User: Which surface of DNA-3-methyladenine glycosylase does this nanobody cover?

Target sequence: MDREELLAQMIATPAIDRDFNDWPEVLANYAECLVALQPRLPPEELERLVRVGADFYRTLARAEQYRHMSVWDEQQP

Starting nanobody: QVQLQESGGGLVQAGGSLRLSCAASGYTEVIYEMGWYRQAPGKEREFVAAINNLGYTNYADSVKGRFTISRDNAKNTVYLQMNSLKPEDTAVYYCAARVISLRGKVYWGQGTQVTVSS

Folding the sequences together gives this model.
Amino acid sequence: MDREELLAQMIATPAIDRDFNDWPEVLANYAECLVALQPRLPPEELERLVRVGADFYRTLARAEQYRHMSVWDEQQP
Amino acid sequence: QVQLQESGGGLVQAGGSLRLSCAASGYTEVIYEMGWYRQAPGKEREFVAAINNLGYTNYADSVKGRFTISRDNAKNTVYLQMNSLKPEDTAVYYCAARVISLRGKVYWGQGTQVTVSS
Repeated sequence: MDREELLAQMIATPAIDRDFNDWPEVLANYAECLVALQPRLPPEELERLVRVGADFYRTLARAEQYRHMSVWDEQQP
Repeated sequence: QVQLQESGGGLVQAGGSLRLSCAASGYTEVIYEMGWYRQAPGKEREFVAAINNLGYTNYADSVKGRFTISRDNAKNTVYLQMNSLKPEDTAVYYCAARVISLRGKVYWGQGTQVTVSS
């Protein structure tokens, strides 16, 4: 299975209906998956996957900041 | 469990300043954001300010330019510097901590009273 096939599978997989405020739960669930896989992963592969988690965290935290600076709030009297 | 302890509240004249502190302890969960809410008598609790682990800050419009949130990572403590205080800032100020957990959870302190007299 290549990257594009895996991405298509992720998009097609049914998921819990979440809103944006649930992003910490999503990140925590990703960390739980890594805990379960850790005994079977070489240390360098675990570190790659932790870096993916760090990228998710920074992206989601930045998106949360952007929502607080909404254009509507800036334009209101 | 996360435990939050506020301090620094009190009585101050309009135009004065106060600095609130909130120390976090006893935690087994990862705190990623800490902040302040306030509740005046007969009103709903409202957001005041927050700071996350990346240093991003957010402020309610009513306090922008007057209040500054900061943190001391070594002490796991956040501060709210409140300048140019007005009578309408009178409220109980609550510290809040948001954690990374499977259940999405916010912890609250017991609150500290801030009273601004004219």

Model: It covers a mostly helical surface. With each chain numbered sequentially, the nanobody's CDR3 loop lies along the target's Trp23 to Glu32, CDR2 meets the stretch from Tyr57 to Gln65, and CDR1 sits between them. The surface mixes hydrophobic side chains with several glutamates. All structures and outcomes here are computed, and none of these nanobodies has been made or measured.

User: Each round mutates the running best, initially the starting nanobody. What does N58D/G104S do?

Model: Predicted binding is about the same, so neither mutation is kept. In CDR2, Asn58 donates or accepts a hydrogen bond with the target's Gln65, which aspartate only brushes. In CDR3, serine keeps Gly104's backbone hydrogen bond to the target's Glu25 and adds one from its side chain. The loss and gain may cancel.

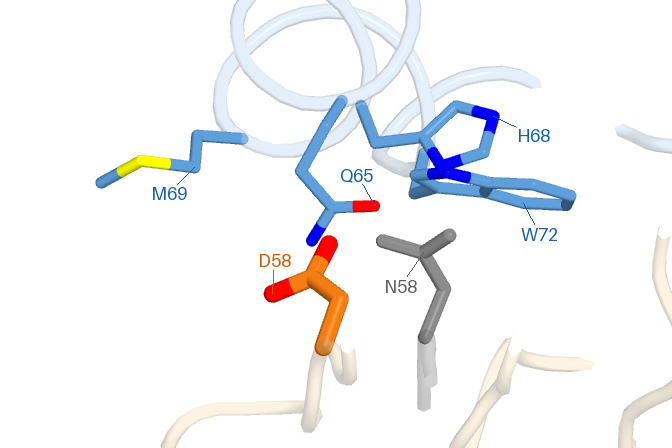
N58D near the target's Gln65, His68, Met69 and Trp72, with the old side chain gray, the new one orange and target residues blue. Here and below, any dashes link polar atoms that lie close in one sampled model; some don't hold up in repeat predictions, and the text doesn't count them.

User: What about I100D/R103H in CDR3?

Model: The pair is disfavored by the calculation, which finds no reliable pose. Ile100 packs against the target's Trp23, Pro24 and Ala28, while Arg103 only grazes Glu25. Putting a charge on that hydrophobic patch is the likelier problem, though the mutations are not tested separately.

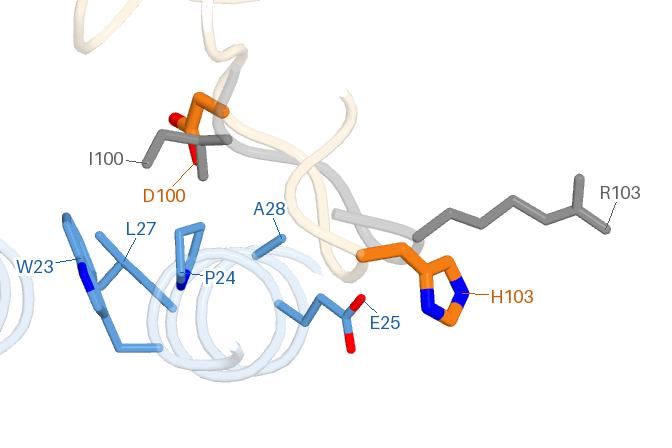
I100D/R103H laid onto the earlier design's pose, beside the target's Trp23, Pro24, Glu25, Leu27 and Ala28.

User: And Y32M/G104D?

Model: Expected affinity hardly changes, and the running best stands. In CDR1, methionine keeps Tyr32's packing on the target's Trp23 and Pro24 but misses Tyr57, while Asp104 gives up the backbone bond to Glu25. The pose shifts, separating the binder's Leu54 from Tyr57 and Ile100 from Trp23. The contacts do not explain why these losses cost so little.

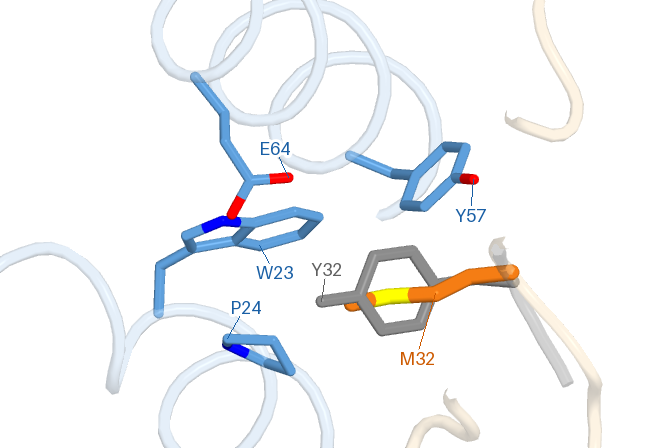
Y32M with the target's Trp23, Pro24, Tyr57 and Glu64.

User: How does S101Y fare?

Model: It is predicted to bind more weakly. Ser101 in CDR3 sits at the edge of the target's Pro24, Glu25 and Ala28, and with tyrosine the model cannot settle on a pose. A ring may be too bulky this close to the helix.

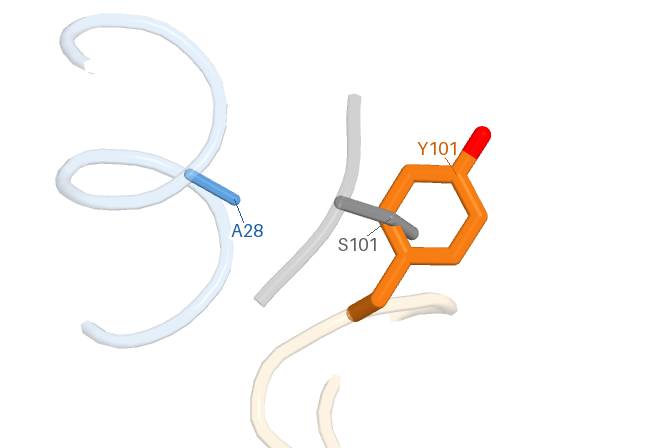
S101Y beside the target's Ala28.

User: What happens with N53W/N58S in CDR2?

Model: This variant is less likely to bind, by the model, and its placement is uncertain. Asn53 lightly touches the target's Tyr57, and Asn58 hydrogen bonds to Gln65. Tryptophan could crowd the first site, or serine could be too short for the second.

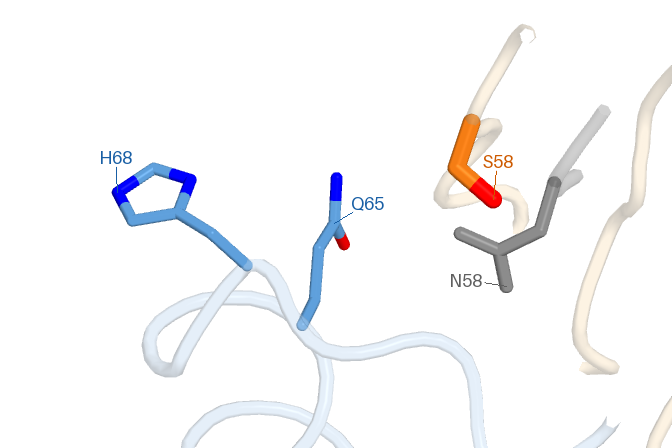
N58S with the target's Gln65 and His68.

User: And L54F/I100Y?

Model: Together they are expected to reduce affinity. Leu54 in CDR2 rests on the target's Tyr57 and Arg58, and Ile100 on Trp23, Pro24 and Ala28. No dependable pose emerges with the rings, suggesting that at least one site fits a branched aliphatic side chain better.

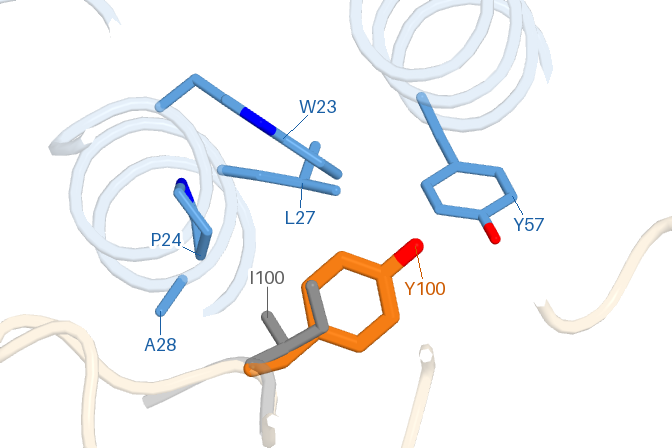
I100Y laid onto the earlier design's pose, near the target's Trp23, Pro24, Leu27, Ala28 and Tyr57.

User: What does Y56V do?

Model: It is expected to hurt. Tyr56 in CDR2 lies against the target's Arg62 and Gln65, and the valine variant has no well-defined pose. A broad ring can cover those long side chains, which valine probably cannot reach.

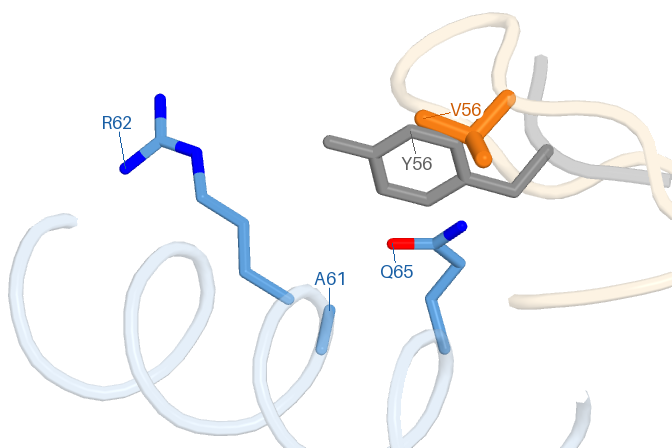
Y56V with the target's Ala61, Arg62 and Gln65.

User: How about L54F/R103L?

Model: The calculation disfavors it and gives no trustworthy pose. Leu54's packing on the target's Tyr57 and Arg58 is again at stake, along with Arg103's faint contact with Glu25. Phenylalanine is suspect in both its pairings, but removing a positive charge near a glutamate could also matter.

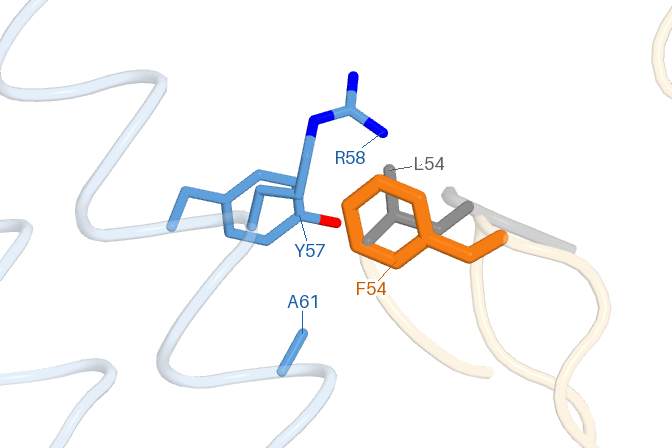
L54F with the target's Tyr57, Arg58 and Ala61.

User: What about Y32H/E33R in CDR1?

Model: This variant is predicted to bind much more tightly and becomes the running best. His32 gives up tyrosine's contact with the target's Pro24 but still packs on Trp23 and Tyr57, and adds hydrogen bonds to Tyr57 and Glu64. Glu33 sits close to the like-charged Glu64, whereas Arg33 packs on the target's His68. The binder's Arg98 trades its salt bridge with Glu64 for packing on Pro24 and a hydrogen bond to Asn21's backbone. Relieved repulsion and new hydrogen bonds plausibly both contribute.

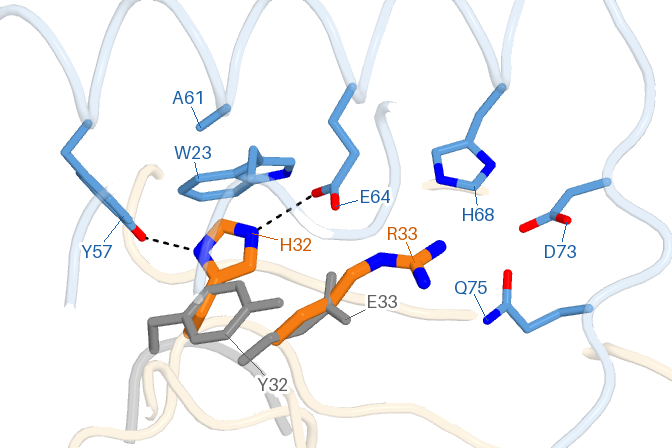
Y32H/E33R among the target's Trp23, Tyr57, Glu64 and His68.

User: From there, what does H32Y/N58D do?

Model: It is expected to reduce affinity. Tyr32 packs more widely and still hydrogen bonds to the target's Glu64, but no longer to Tyr57. Asp58 loses asparagine's bond to Gln65 and its packing on His68. These losses apparently outweigh a new contact between the binder's framework Tyr37 and the target's Trp72.

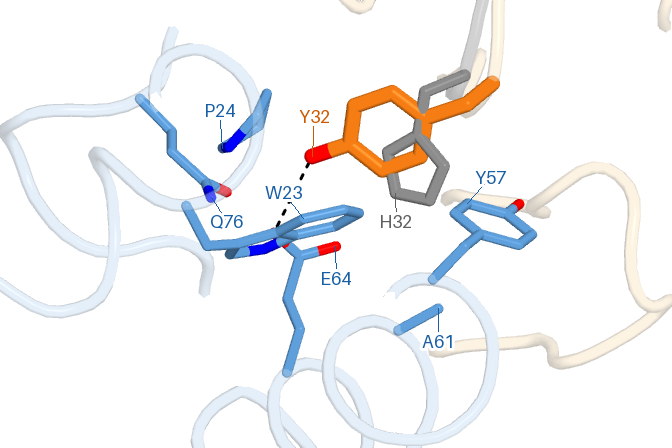
H32Y with the target's Trp23, Pro24, Tyr57 and Glu64.

User: And S101H?

Model: Binding is predicted to weaken. Histidine packs on the target's Ala28, which serine only skims, and the binder gains contacts with Glu25, Ala61 and Gln75. However, its Ile100 comes off the target's Leu27 and Ala28, and Arg98 leaves Pro24. A ring here seems to displace more useful neighbors.

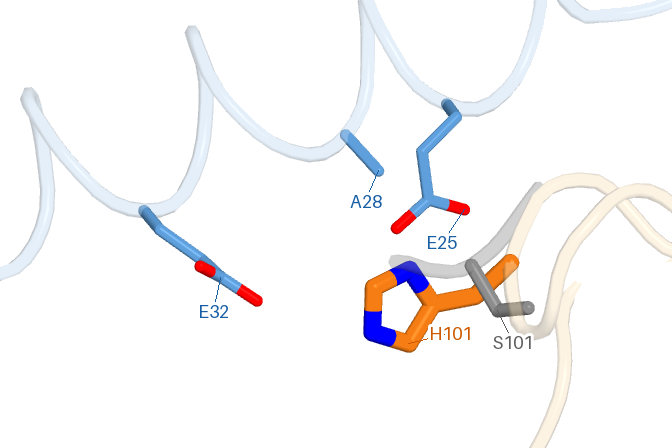
S101H near the target's Glu25, Ala28 and Glu32.

User: How does R33Y fare?

Model: It is far less likely to bind, by the model. Arg33 packs on the target's His68, and with tyrosine no convincing pose remains. This single mutation suggests that arginine offers more than the absence of a negative charge, perhaps its flexible reach or its positive charge near acidic residues.

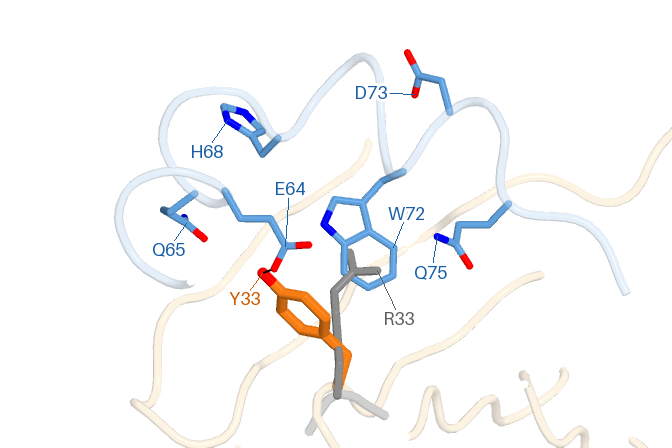
R33Y near the target's Glu64, His68, Trp72 and Asp73.

User: What about R98V/I100F in CDR3?

Model: The pair is expected to hurt badly. Valine packs on the target's Pro77 but loses Arg98's hold on Pro24 and the Asn21 backbone. Phe100 retains Pro24, Leu27 and Tyr57 and gains Trp23, yet both it and the binder's Leu102 lose Ala28. Either the missing arginine or the bulkier ring could unseat the loop.

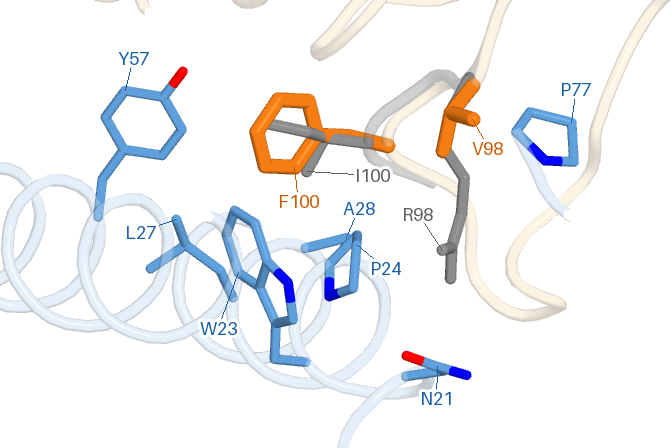
R98V/I100F with the target's Asn21, Trp23, Pro24, Leu27, Ala28 and Pro77.

User: And H32Y/Y56F?

Model: The model predicts weaker binding. Tyr32 again lacks histidine's hydrogen bond to the target's Tyr57. Phe56 preserves the packing on Arg62 and Gln65 but, without a hydroxyl, loses the hydrogen bond Tyr56 makes to Arg62 in the running best. The binder's Leu54 also leaves Tyr57, and Arg98 swaps Pro24 for Glu64 and Pro77's backbone. Both H32Y pairings point toward histidine, although neither isolates it.

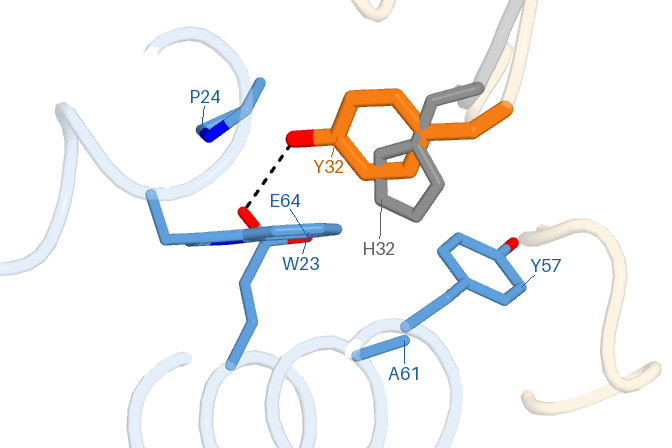
H32Y beside the target's Trp23, Pro24, Tyr57, Ala61 and Glu64.

User: What does V106Y do?

Model: It is expected to enhance affinity and joins the running best. Val106 in CDR3 makes no lasting contact, whereas tyrosine packs on Gln76 and Pro77 in the target's C-terminal tail. The longer side chain probably bridges a gap, and aromatic rings pack well against proline.

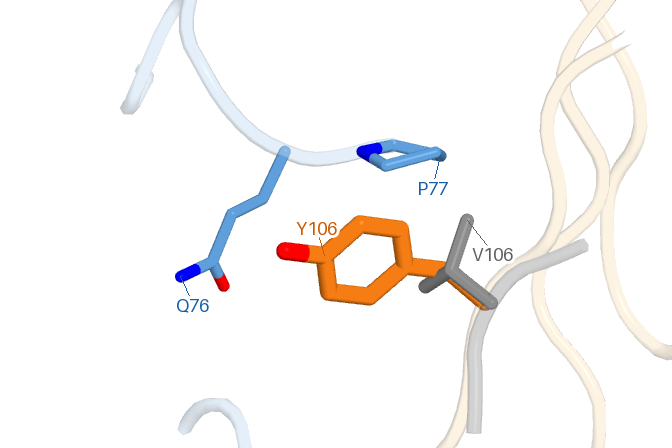
V106Y with the target's Gln76 and Pro77.

User: How about H32V/T57V?

Model: The calculation strongly disfavors it, and no clear pose survives. Valine cannot supply His32's hydrogen bonds to the target's Tyr57 and Glu64. Thr57 in CDR2 bonds to Gln65 through its backbone, which valine could in principle preserve, so position 32 is the likelier cause.

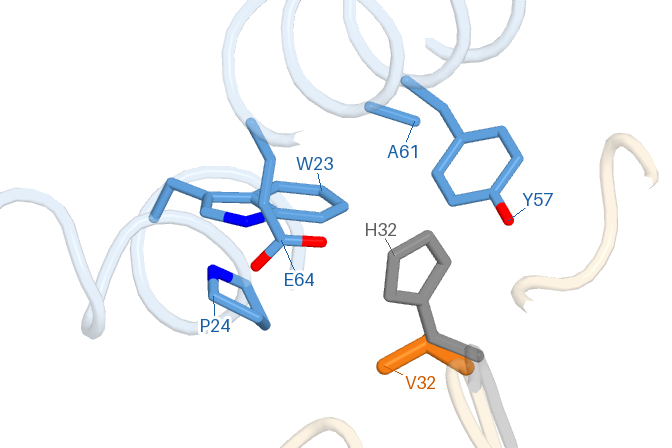
H32V with the target's Trp23, Pro24, Tyr57 and Glu64.

User: And R33E/N58D?

Model: This variant is predicted to bind more weakly. In the running best, Arg33 packs on the target's His68 and hydrogen bonds to Pro77's backbone. Glu33 engages Trp72 instead and brings negative charge back beside Glu64, while Asp58 loosens from His68. The binder's Arg98 regains its salt bridge with Glu64, but Tyr106 loses the tail. Repulsion and lost packing could both contribute.

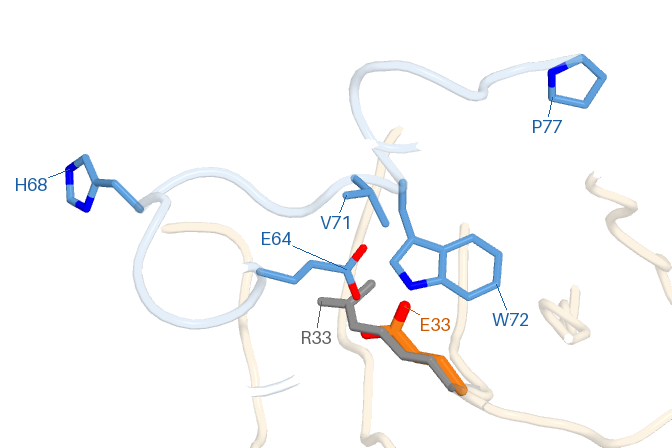
R33E near the target's Glu64, His68, Trp72 and Pro77.

User: What happens with A96G/G104Y in CDR3?

Model: The pair is expected to help and is carried forward. Gly96 gives up most of alanine's contact with the target's Pro77, and Tyr104 only grazes Glu25, as glycine does. The gains lie elsewhere: the binder's Arg98 and Lys105 form salt bridges with the target's Asp22, and Arg98 packs on Pro77. The loop may settle differently, but neither mutation can be credited alone.

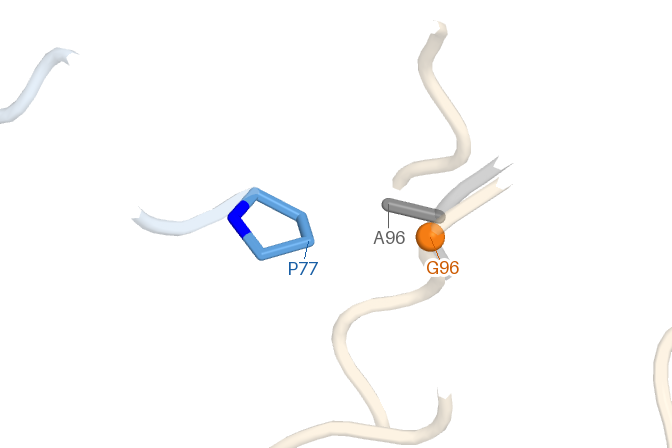
A96G beside the target's Pro77.

User: Which design is best overall?

Model: The one carrying Y32H/E33R/A96G/G104Y/V106Y. It is predicted to bind far more tightly than the start, with moderate confidence in the modelled interface.

Final nanobody: QVQLQESGGGLVQAGGSLRLSCAASGYTEVIHRMGWYRQAPGKEREFVAAINNLGYTNYADSVKGRFTISRDNAKNTVYLQMNSLKPEDTAVYYCGARVISLRYKYYWGQGTQVTVSS

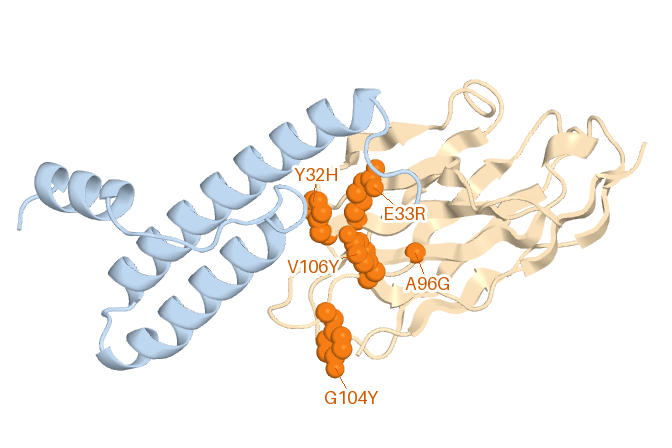
The whole final complex, with the target pale blue, the binder pale orange and side chains that differ from the start as orange spheres.

User: What does this target want from a binder?

Model: In CDR1, the predictions favor histidine at 32, hydrogen bonding to the target's Tyr57 and Glu64, and arginine at 33, reaching His68 and the Pro77 backbone. In CDR2, they favor keeping Leu54 on the target's Tyr57 and Arg58, and a tyrosine ring at 56 over Arg62 and Gln65.

In CDR3, the favored design sets aliphatic Ile100 and Leu102 against the target's helix around Ala28, with a small serine between them. Positive Arg98 and Lys105 meet the target's Asp22, and Arg98 also pairs with Glu25. Aromatic Tyr106 holds the tail at Gln76 and Pro77, joined there by framework Tyr37 and Trp108.

Single mutations in the model argue against tyrosine at 33, valine at 56 and rings at 101. Less certainly, because they come in pairs, the predictions also discourage glutamate at 33, valine at 32 or 98, phenylalanine at 54, and an acid or a ring at 100.